The target is a DUF4442 domain-containing protein from Desulfobulbales, or possibly one domain of it.

Target sequence: MSNLFLYLATRARNSGFWRAVFSFLLNRKIPFNRGHKFKIVSLEDNVVRTTAPYRRSNHNHIRGIHACALATVAEFSAGLLLMQNFGPKKYRLIMSRMDIEYKYQAKKPVVSECRLPSSRIQKDILQPLQKETAVDIVLESRVVDTDDNLVAVAHTTWQIKRWDKVRTKVK

Starting design: QDEEEEDFFMLAEIFAELRDEDDEEALRMAEYMFRQIRSNSLFGSSSPRLKDLKREFLDAFREFLRRRRRRR

Predicted complex (target, then binder):
Amino acid sequence: MSNLFLYLATRARNSGFWRAVFSFLLNRKIPFNRGHKFKIVSLEDNVVRTTAPYRRSNHNHIRGIHACALATVAEFSAGLLLMQNFGPKKYRLIMSRMDIEYKYQAKKPVVSECRLPSSRIQKDILQPLQKETAVDIVLESRVVDTDDNLVAVAHTTWQIKRWDKVRTKVK
Amino acid sequence: QDEEEEDFFMLAEIFAELRDEDDEEALRMAEYMFRQIRSNSLFGSSSPRLKDLKREFLDAFREFLRRRRRRR
């Protein structure tokens, strides 16, 4: 699946067709997401945007988007950004913590945006991995509705480790 | 040109995954792929090789859809 993943991520940058196919396959790979219809809005080297639609499967008891659906679309944007930069074949990526603050009730579709500049990739991930077997990085995702209201801000903590370092230690 | 051939190989892989699934979402995705490929906006090359690959892919999709209708 790793070759197909990177291929789809590359093609999805400039093609709505491939973005729809990639979103569909990701929802099947992540069964928790399947009933919630999360989708990829855009993929760029340092920015990923994902969406949660305003629909019954995402509603809480007062017809706002459920807090856990907001959390999920936020971590989806962060995880996908890391996976496209650090391919799951070469790196193990595990989310260890999420802190999320809810600022506005979402009664419209939302988009979660996660950014990670190249300078942070070098400083906070690649350089430390030269000295350590694993590194933790915190990413911020901002969730905004279609009226530009800031709905939520999430901070997700990810452990990144090279697979060959794991196999070397076990042997 | 070569990129479009790689696209057809990847679509064949995705189709193989879809054909073994018996659910409505898989059928709808297969129908979406069929319509987009048939509309020609996705693959514009007129090379004989690519035309043959496109024909083979569309024939496989039609058979998949026929099989699903017979089961229903």

This 72-residue minibinder engages the target through its first two helices and adjoining loops. Binder residues Leu11, Ile14, Leu18, Met29, Tyr32, Met33 and Leu42 cover a nonpolar surface formed by the target's Phe17, Trp18, Ala20, Val21, Phe24 and Leu25. On one flank, binder Glu3 and Asp7 pair with target Arg11. On the other, binder Glu21, Asp23 and Glu25 meet target Arg28, Arg34 and Lys37.

All structures and reported effects on binding come from computation, not experiment. Mutations are always in the binder, and each mutant is compared with the parent sequence, the best design up to that point.

## Mutant 1: E3K, L18I, Y32A

Glu3 forms a salt bridge with target Arg11, Leu18 rests against Phe24, and Tyr32 covers Phe17 and Ala20. With these three mutations, the predicted association deteriorates sharply, and no reliable binding mode emerges. Charge reversal, altered branching and loss of an aromatic ring could each contribute.

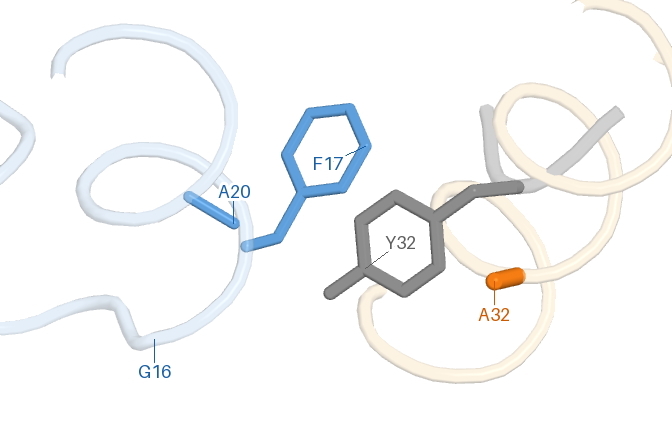
Y32A near target Gly16, Phe17 and Ala20, overlaid on the parent pose, with the old side chain gray, the new one orange and target residues blue. The close-ups each come from a single predicted structure, whose polar contacts are dashed; some don't hold up in repeat predictions, and the text doesn't count them.

## Mutant 2: E21K

Glu21, in the loop after helix 1, lies against target Arg28 and forms a salt bridge with it. In the E21K variant, predicted recognition of the target is poorer. Lysine only grazes Arg28, the pose shifts, and binder Asp7 loses its backbone hydrogen bond to Tyr7. Replacing an attractive charge pair with a repulsive one is the likely cause.

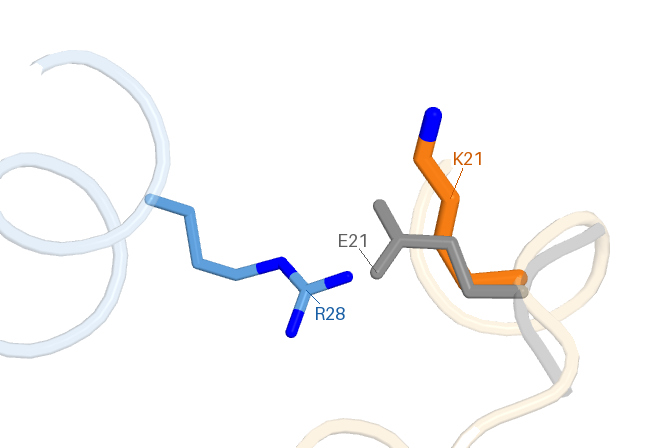
E21K beside target Arg28.

## Mutant 3: L11R, E13D, M33G

Leu11 contacts target Phe17 and Trp18, Glu13 brushes Leu4, and Met33 leans on Phe17. Swapped into the parent sequence, these mutations severely impair modelled binding, leaving the binder's placement uncertain. Arginine brings charge to a nonpolar patch, while glycine removes a side chain and may weaken helix 2, but neither effect is isolated.

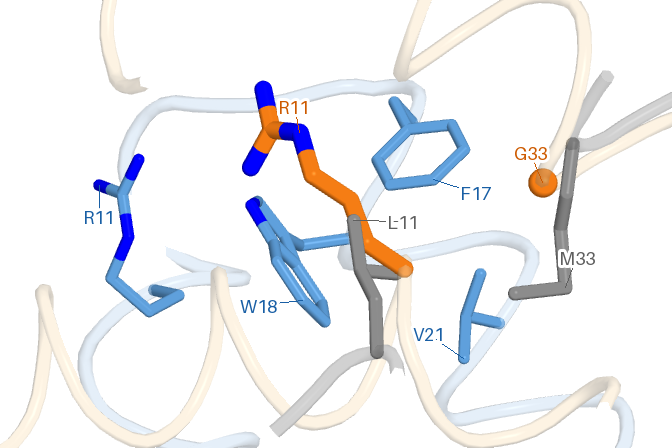
L11R and M33G, overlaid on the parent pose, with target Arg11, Phe17, Trp18 and Val21.

## Mutant 4: E3H

Glu3 pairs with target Arg11 from the start of helix 1. Per the model, E3H probably leaves affinity about the same, and it is not retained. Histidine makes only glancing contact with Tyr7 and Arg11. The salt bridge appears dispensable, perhaps because binder Asp7 also engages that arginine.

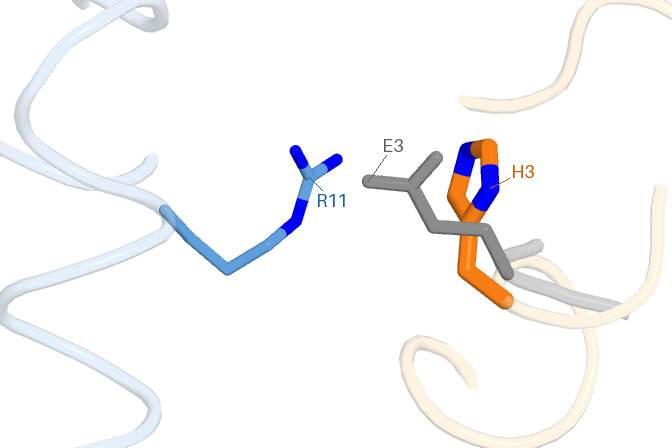
E3H beside target Arg11.

## Mutant 5: M29L

Met29, on helix 2, sits against target Val21 and Phe24. With M29L, the modelled association seems to deteriorate. Leucine reaches the same residues, but binder Glu25 trades its Arg34 salt bridge for contact with Phe24, and Asp7 loses its backbone hydrogen bond to Tyr7. A branched side chain may fit less comfortably here than flexible methionine.

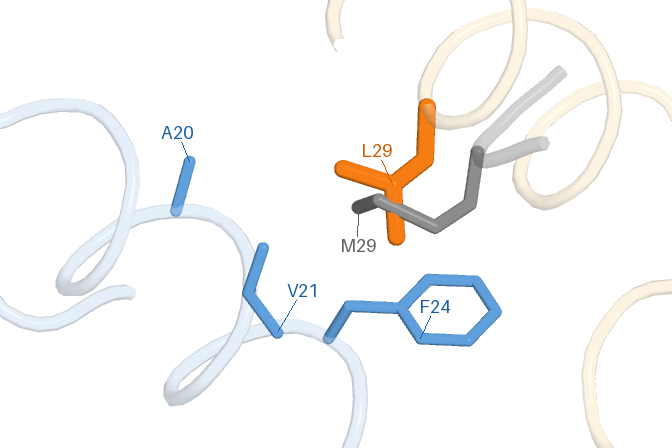
M29L with target Ala20, Val21 and Phe24.

## Mutant 6: L42E

Leu42, in the loop after helix 2, touches target Phe17. In the L42E variant, predicted recognition is better, and this mutant becomes the parent sequence. Glutamate forms a salt bridge with Arg11 and hydrogen bonds with Ser15 and Trp18. Binder Phe43 now meets Phe17 and Trp18, and Met33 reaches Val21. The carboxylate probably anchors the loop at the polar rim while its neighbor takes over the nonpolar contact.

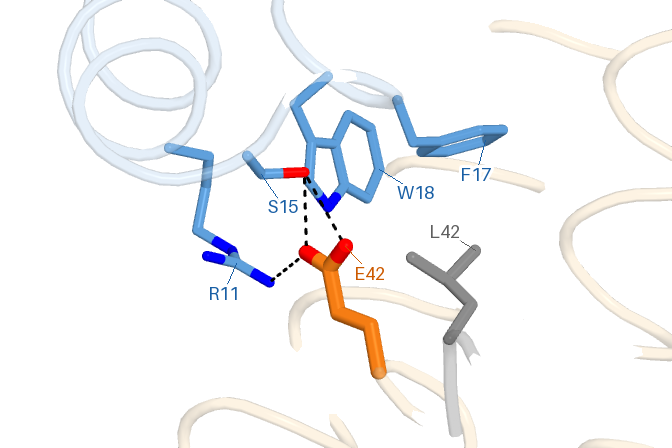
L42E with target Arg11, Ser15, Phe17 and Trp18.

## Mutant 7: E4M, E25D, A60R

Glu25 now forms salt bridges with target Arg28, Arg34 and Lys37, whereas Glu4 and Ala60 have no persistent target contact. Introduced into the parent sequence, the three mutations boost predicted binding, and all are carried forward. Asp25 keeps only the Lys37 bridge, Met4 and Arg60 remain off the interface, and binder Phe43 loses Trp18. These contacts do not explain the gain, which cannot be assigned to any one mutation.

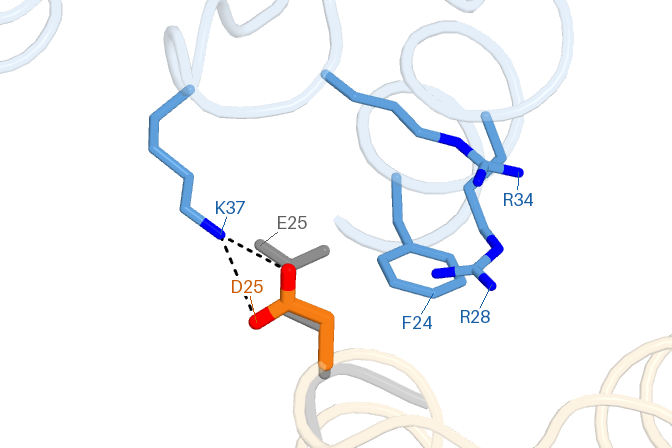
E25D with target Phe24, Arg28, Arg34 and Lys37.

## Mutant 8: Y32L

Tyr32, on helix 2, spans target Phe17 and Ala20. Per the model, Y32L probably lowers affinity greatly. Leucine keeps Phe17 but misses Ala20. Elsewhere, binder Ile14 loses Val21, Glu42 its hydrogen bond to Ser15, and Phe43 its contact with Phe17. The broad ring appears to seat the binder in a way that a smaller aliphatic group cannot, consistent with the Y32A-containing mutant.

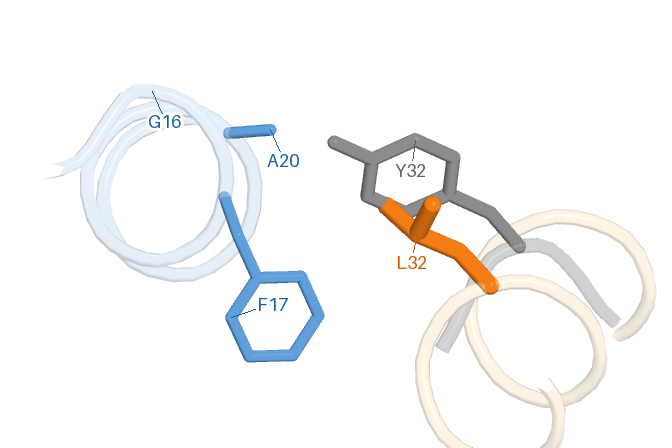
Y32L with target Gly16, Phe17 and Ala20.

## Mutant 9: M29H, K51Q, F61Y

Met29 contacts target Val21 and Phe24, while Lys51 and Phe61, on helix 3, make no lasting contact. With these mutations, the predicted association deteriorates markedly, and the complex cannot be modelled with confidence. A polar, rigid histidine on the nonpolar surface is the likeliest cause, although the helix 3 mutations could affect the binder's fold.

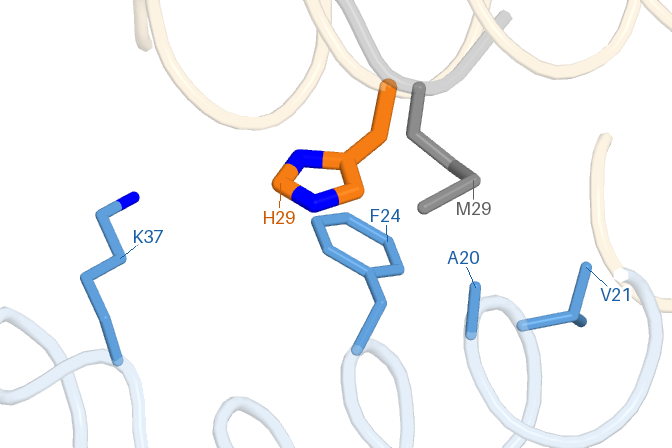
M29H with target Ala20, Val21, Phe24 and Lys37.

## Mutant 10: D20E

Asp20, at the end of helix 1, has no stable contact with the target. In the D20E variant, predicted recognition is intact, and the parent sequence stays unchanged. Glutamate also finds no partner, so lengthening the side chain while keeping its charge presumably matters little.

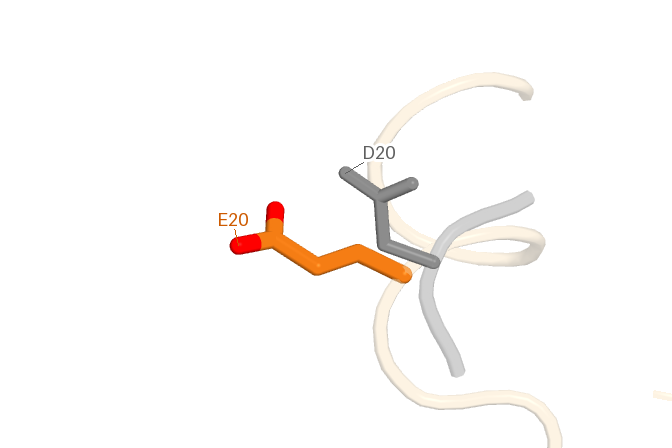
D20E, with no target residue close enough to be drawn.

## Mutant 11: E6I, E21Y, D25Y

Glu6 lies against target Tyr7, Glu21 pairs with Arg28, and Asp25 pairs with Lys37. Placed in the parent sequence, these mutations strongly impair modelled binding. Ile6 preserves the Tyr7 contact, but Tyr21 disengages and Tyr25 merely skims Arg28. Binder Met29 also loses Val21, Glu42 its salt bridge, and Asp7 its backbone hydrogen bond. Removing both acids from a basic patch plausibly accounts for much of the loss.

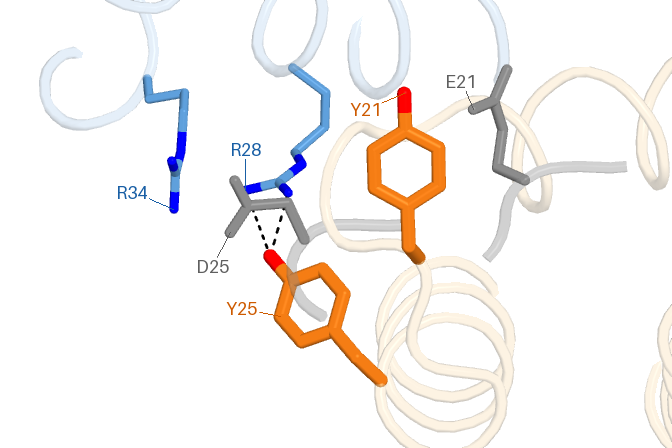
D25Y and E21Y with target Arg28 and Arg34, the parent binder overlaid on the new pose.

## Mutant 12: L11E

Leu11, on helix 1, nestles against target Phe17 and Trp18. Per the model, L11E probably lowers affinity substantially. Glutamate touches Tyr7 and Trp18, hydrogen bonds to Tyr7 and pairs with Arg11, but leaves Phe17. Contacts along the helix rearrange, and binder Asp7 loses its hydrogen bonds to Tyr7. The new polar interactions apparently cannot repay the cost of putting a charge where a nonpolar side chain sat.

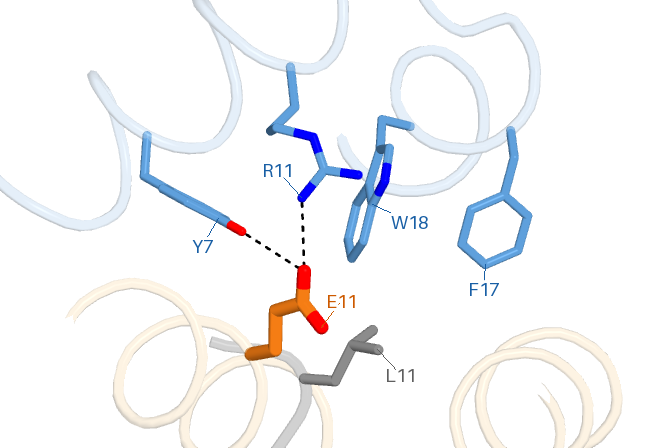
L11E with target Tyr7, Arg11, Phe17 and Trp18.

## Mutant 13: D7E, M29Q, F43Y

Asp7 hydrogen bonds to target Tyr7, pairs with Arg11 and touches Trp18. Met29 contacts Val21 and Phe24, and Phe43 meets Phe17. With these mutations, the predicted association deteriorates severely, and no dependable arrangement is found. Glutamine and tyrosine add polarity at nonpolar contacts, and glutamate may overreach, but their effects cannot be separated.

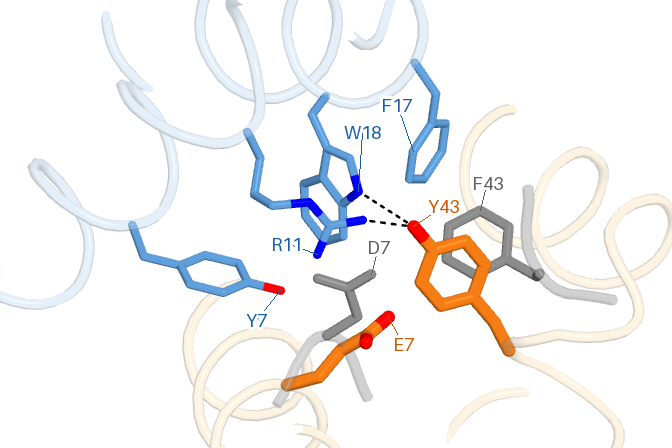
D7E and F43Y with target Tyr7, Arg11, Phe17 and Trp18.

## Mutant 14: E3Q, D25E, E42I

In this parent sequence, Glu3 only brushes target Tyr7 and Arg11. Asp25 pairs with Lys37, and Glu42 engages Arg11 and Ser15. In the triple variant, predicted recognition is poorer. Gln3 hydrogen bonds to Tyr7 and touches Arg11, and Glu25 bridges Arg28, Arg34 and Lys37. Ile42 gives up its polar contacts for Phe17, which binder Phe43 loses. This suggests that the benefit of L42E is undone, although reverting position 25 may also contribute.

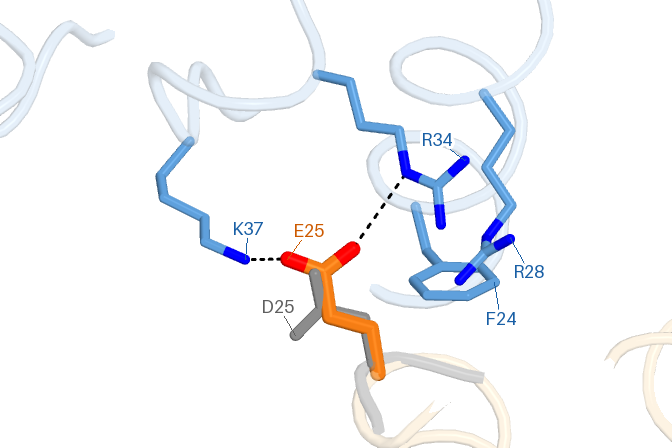
D25E with target Phe24, Arg28, Arg34 and Lys37.

## Mutant 15: E3Q

Glu3 sits at the margin of target Tyr7 and Arg11. Swapped into the parent sequence alone, E3Q does not appreciably alter predicted binding and is not kept. Glutamine again hydrogen bonds to Tyr7 and rests against Arg11, but such peripheral contacts seem to add little. The preceding mutant's loss therefore probably stems from position 25, position 42 or both.

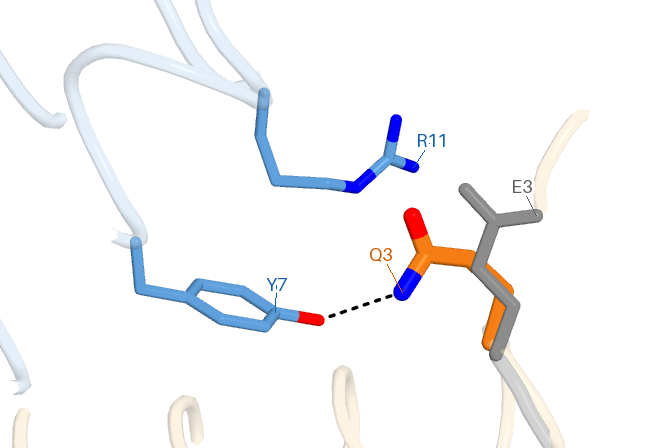
E3Q with target Tyr7 and Arg11.

## Mutant 16: L11Q, E21K, A26L

Leu11 contacts target Phe17 and Trp18, Glu21 pairs with Arg28, and Ala26 lightly touches Phe24 and Arg28. Per the model, these mutations probably lower affinity greatly, and the binder has no well-defined position. E21K was already unfavorable alone, and glutamine may repeat the problem of polarity at position 11. The effect of A26L is unresolved.

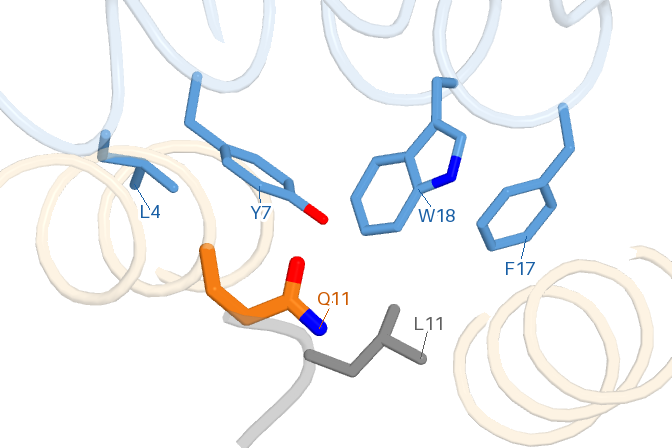
L11Q, overlaid on the parent pose, with target Leu4, Tyr7, Phe17 and Trp18.

## Mutant 17: E6D, D7E, A26N

Glu6 leans on target Tyr7, Asp7 engages Tyr7, Arg11 and Trp18, and Ala26 grazes Phe24 and Arg28. With these mutations, the modelled association seems to deteriorate. Glu7 keeps Arg11 and adds a hydrogen bond to Trp18, while Asn26 touches Phe24 and hydrogen bonds to Arg28. However, both Asp6 and Glu7 lose Tyr7, which may outweigh those gains.

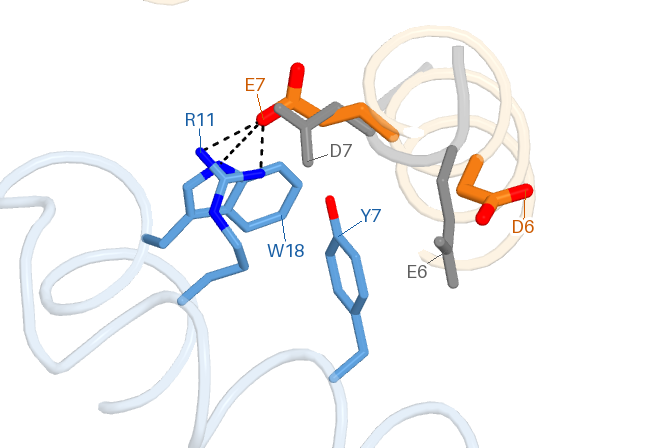
D7E and E6D with target Tyr7, Arg11 and Trp18.

## Mutant 18: F43L

Phe43, in the loop after helix 2, rests against target Phe17. In the F43L variant, predicted recognition is poorer. Leucine makes no sustained contact, and binder Glu42 loses both Arg11 and Ser15. The phenyl ring probably helps hold the loop where the neighboring glutamate can reach its partners.

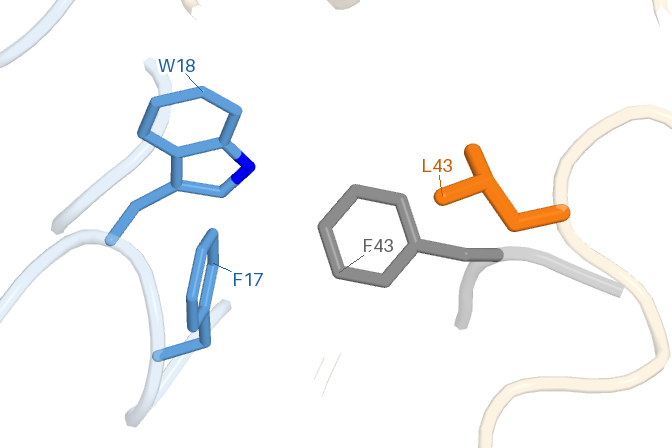
F43L with target Phe17 and Trp18.

## Final design and target preferences

The best design overall is mutant 7, which carries E4M, E25D, L42E and A60R. Its interface is modelled with confidence, and its predicted binding is far better than that of the starting design.

Final sequence: QDEMEEDFFMLAEIFAELRDEDDEDALRMAEYMFRQIRSNSEFGSSSPRLKDLKREFLDRFREFLRRRRRRR

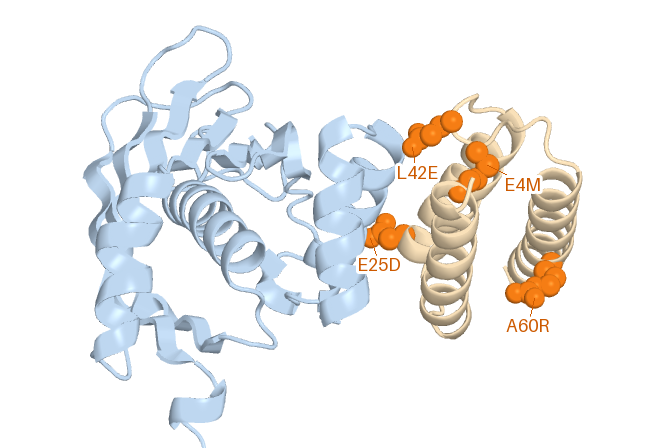
The final complex, with the target pale blue, the binder pale orange and side chains that differ from the start shown as orange spheres.

The predictions favor a nonpolar center flanked by acids. Against the target's Phe17, Trp18, Ala20, Val21 and Phe24, they favor binder leucine at 11, flexible methionine at 29, and aromatic rings at 32 and 43. Ile14, Leu18 and Met33 complete this surface but were not tested individually.

At the rims, the predictions favor binder Glu42 facing target Arg11 and Ser15, and Glu21 facing Arg28. Mutants with multiple changes give weaker support for Asp7 against target Tyr7 and an acid at 25 near Lys37. Binder position 3 tolerates histidine or glutamine, and position 20 accepts either acid.

The changes to avoid, according to the model, are polar or charged side chains in the center, smaller replacements for the aromatic rings, and a positive charge facing target Arg28. Extra salt bridges or hydrogen bonds do not by themselves improve predicted binding, particularly when they displace a central nonpolar contact.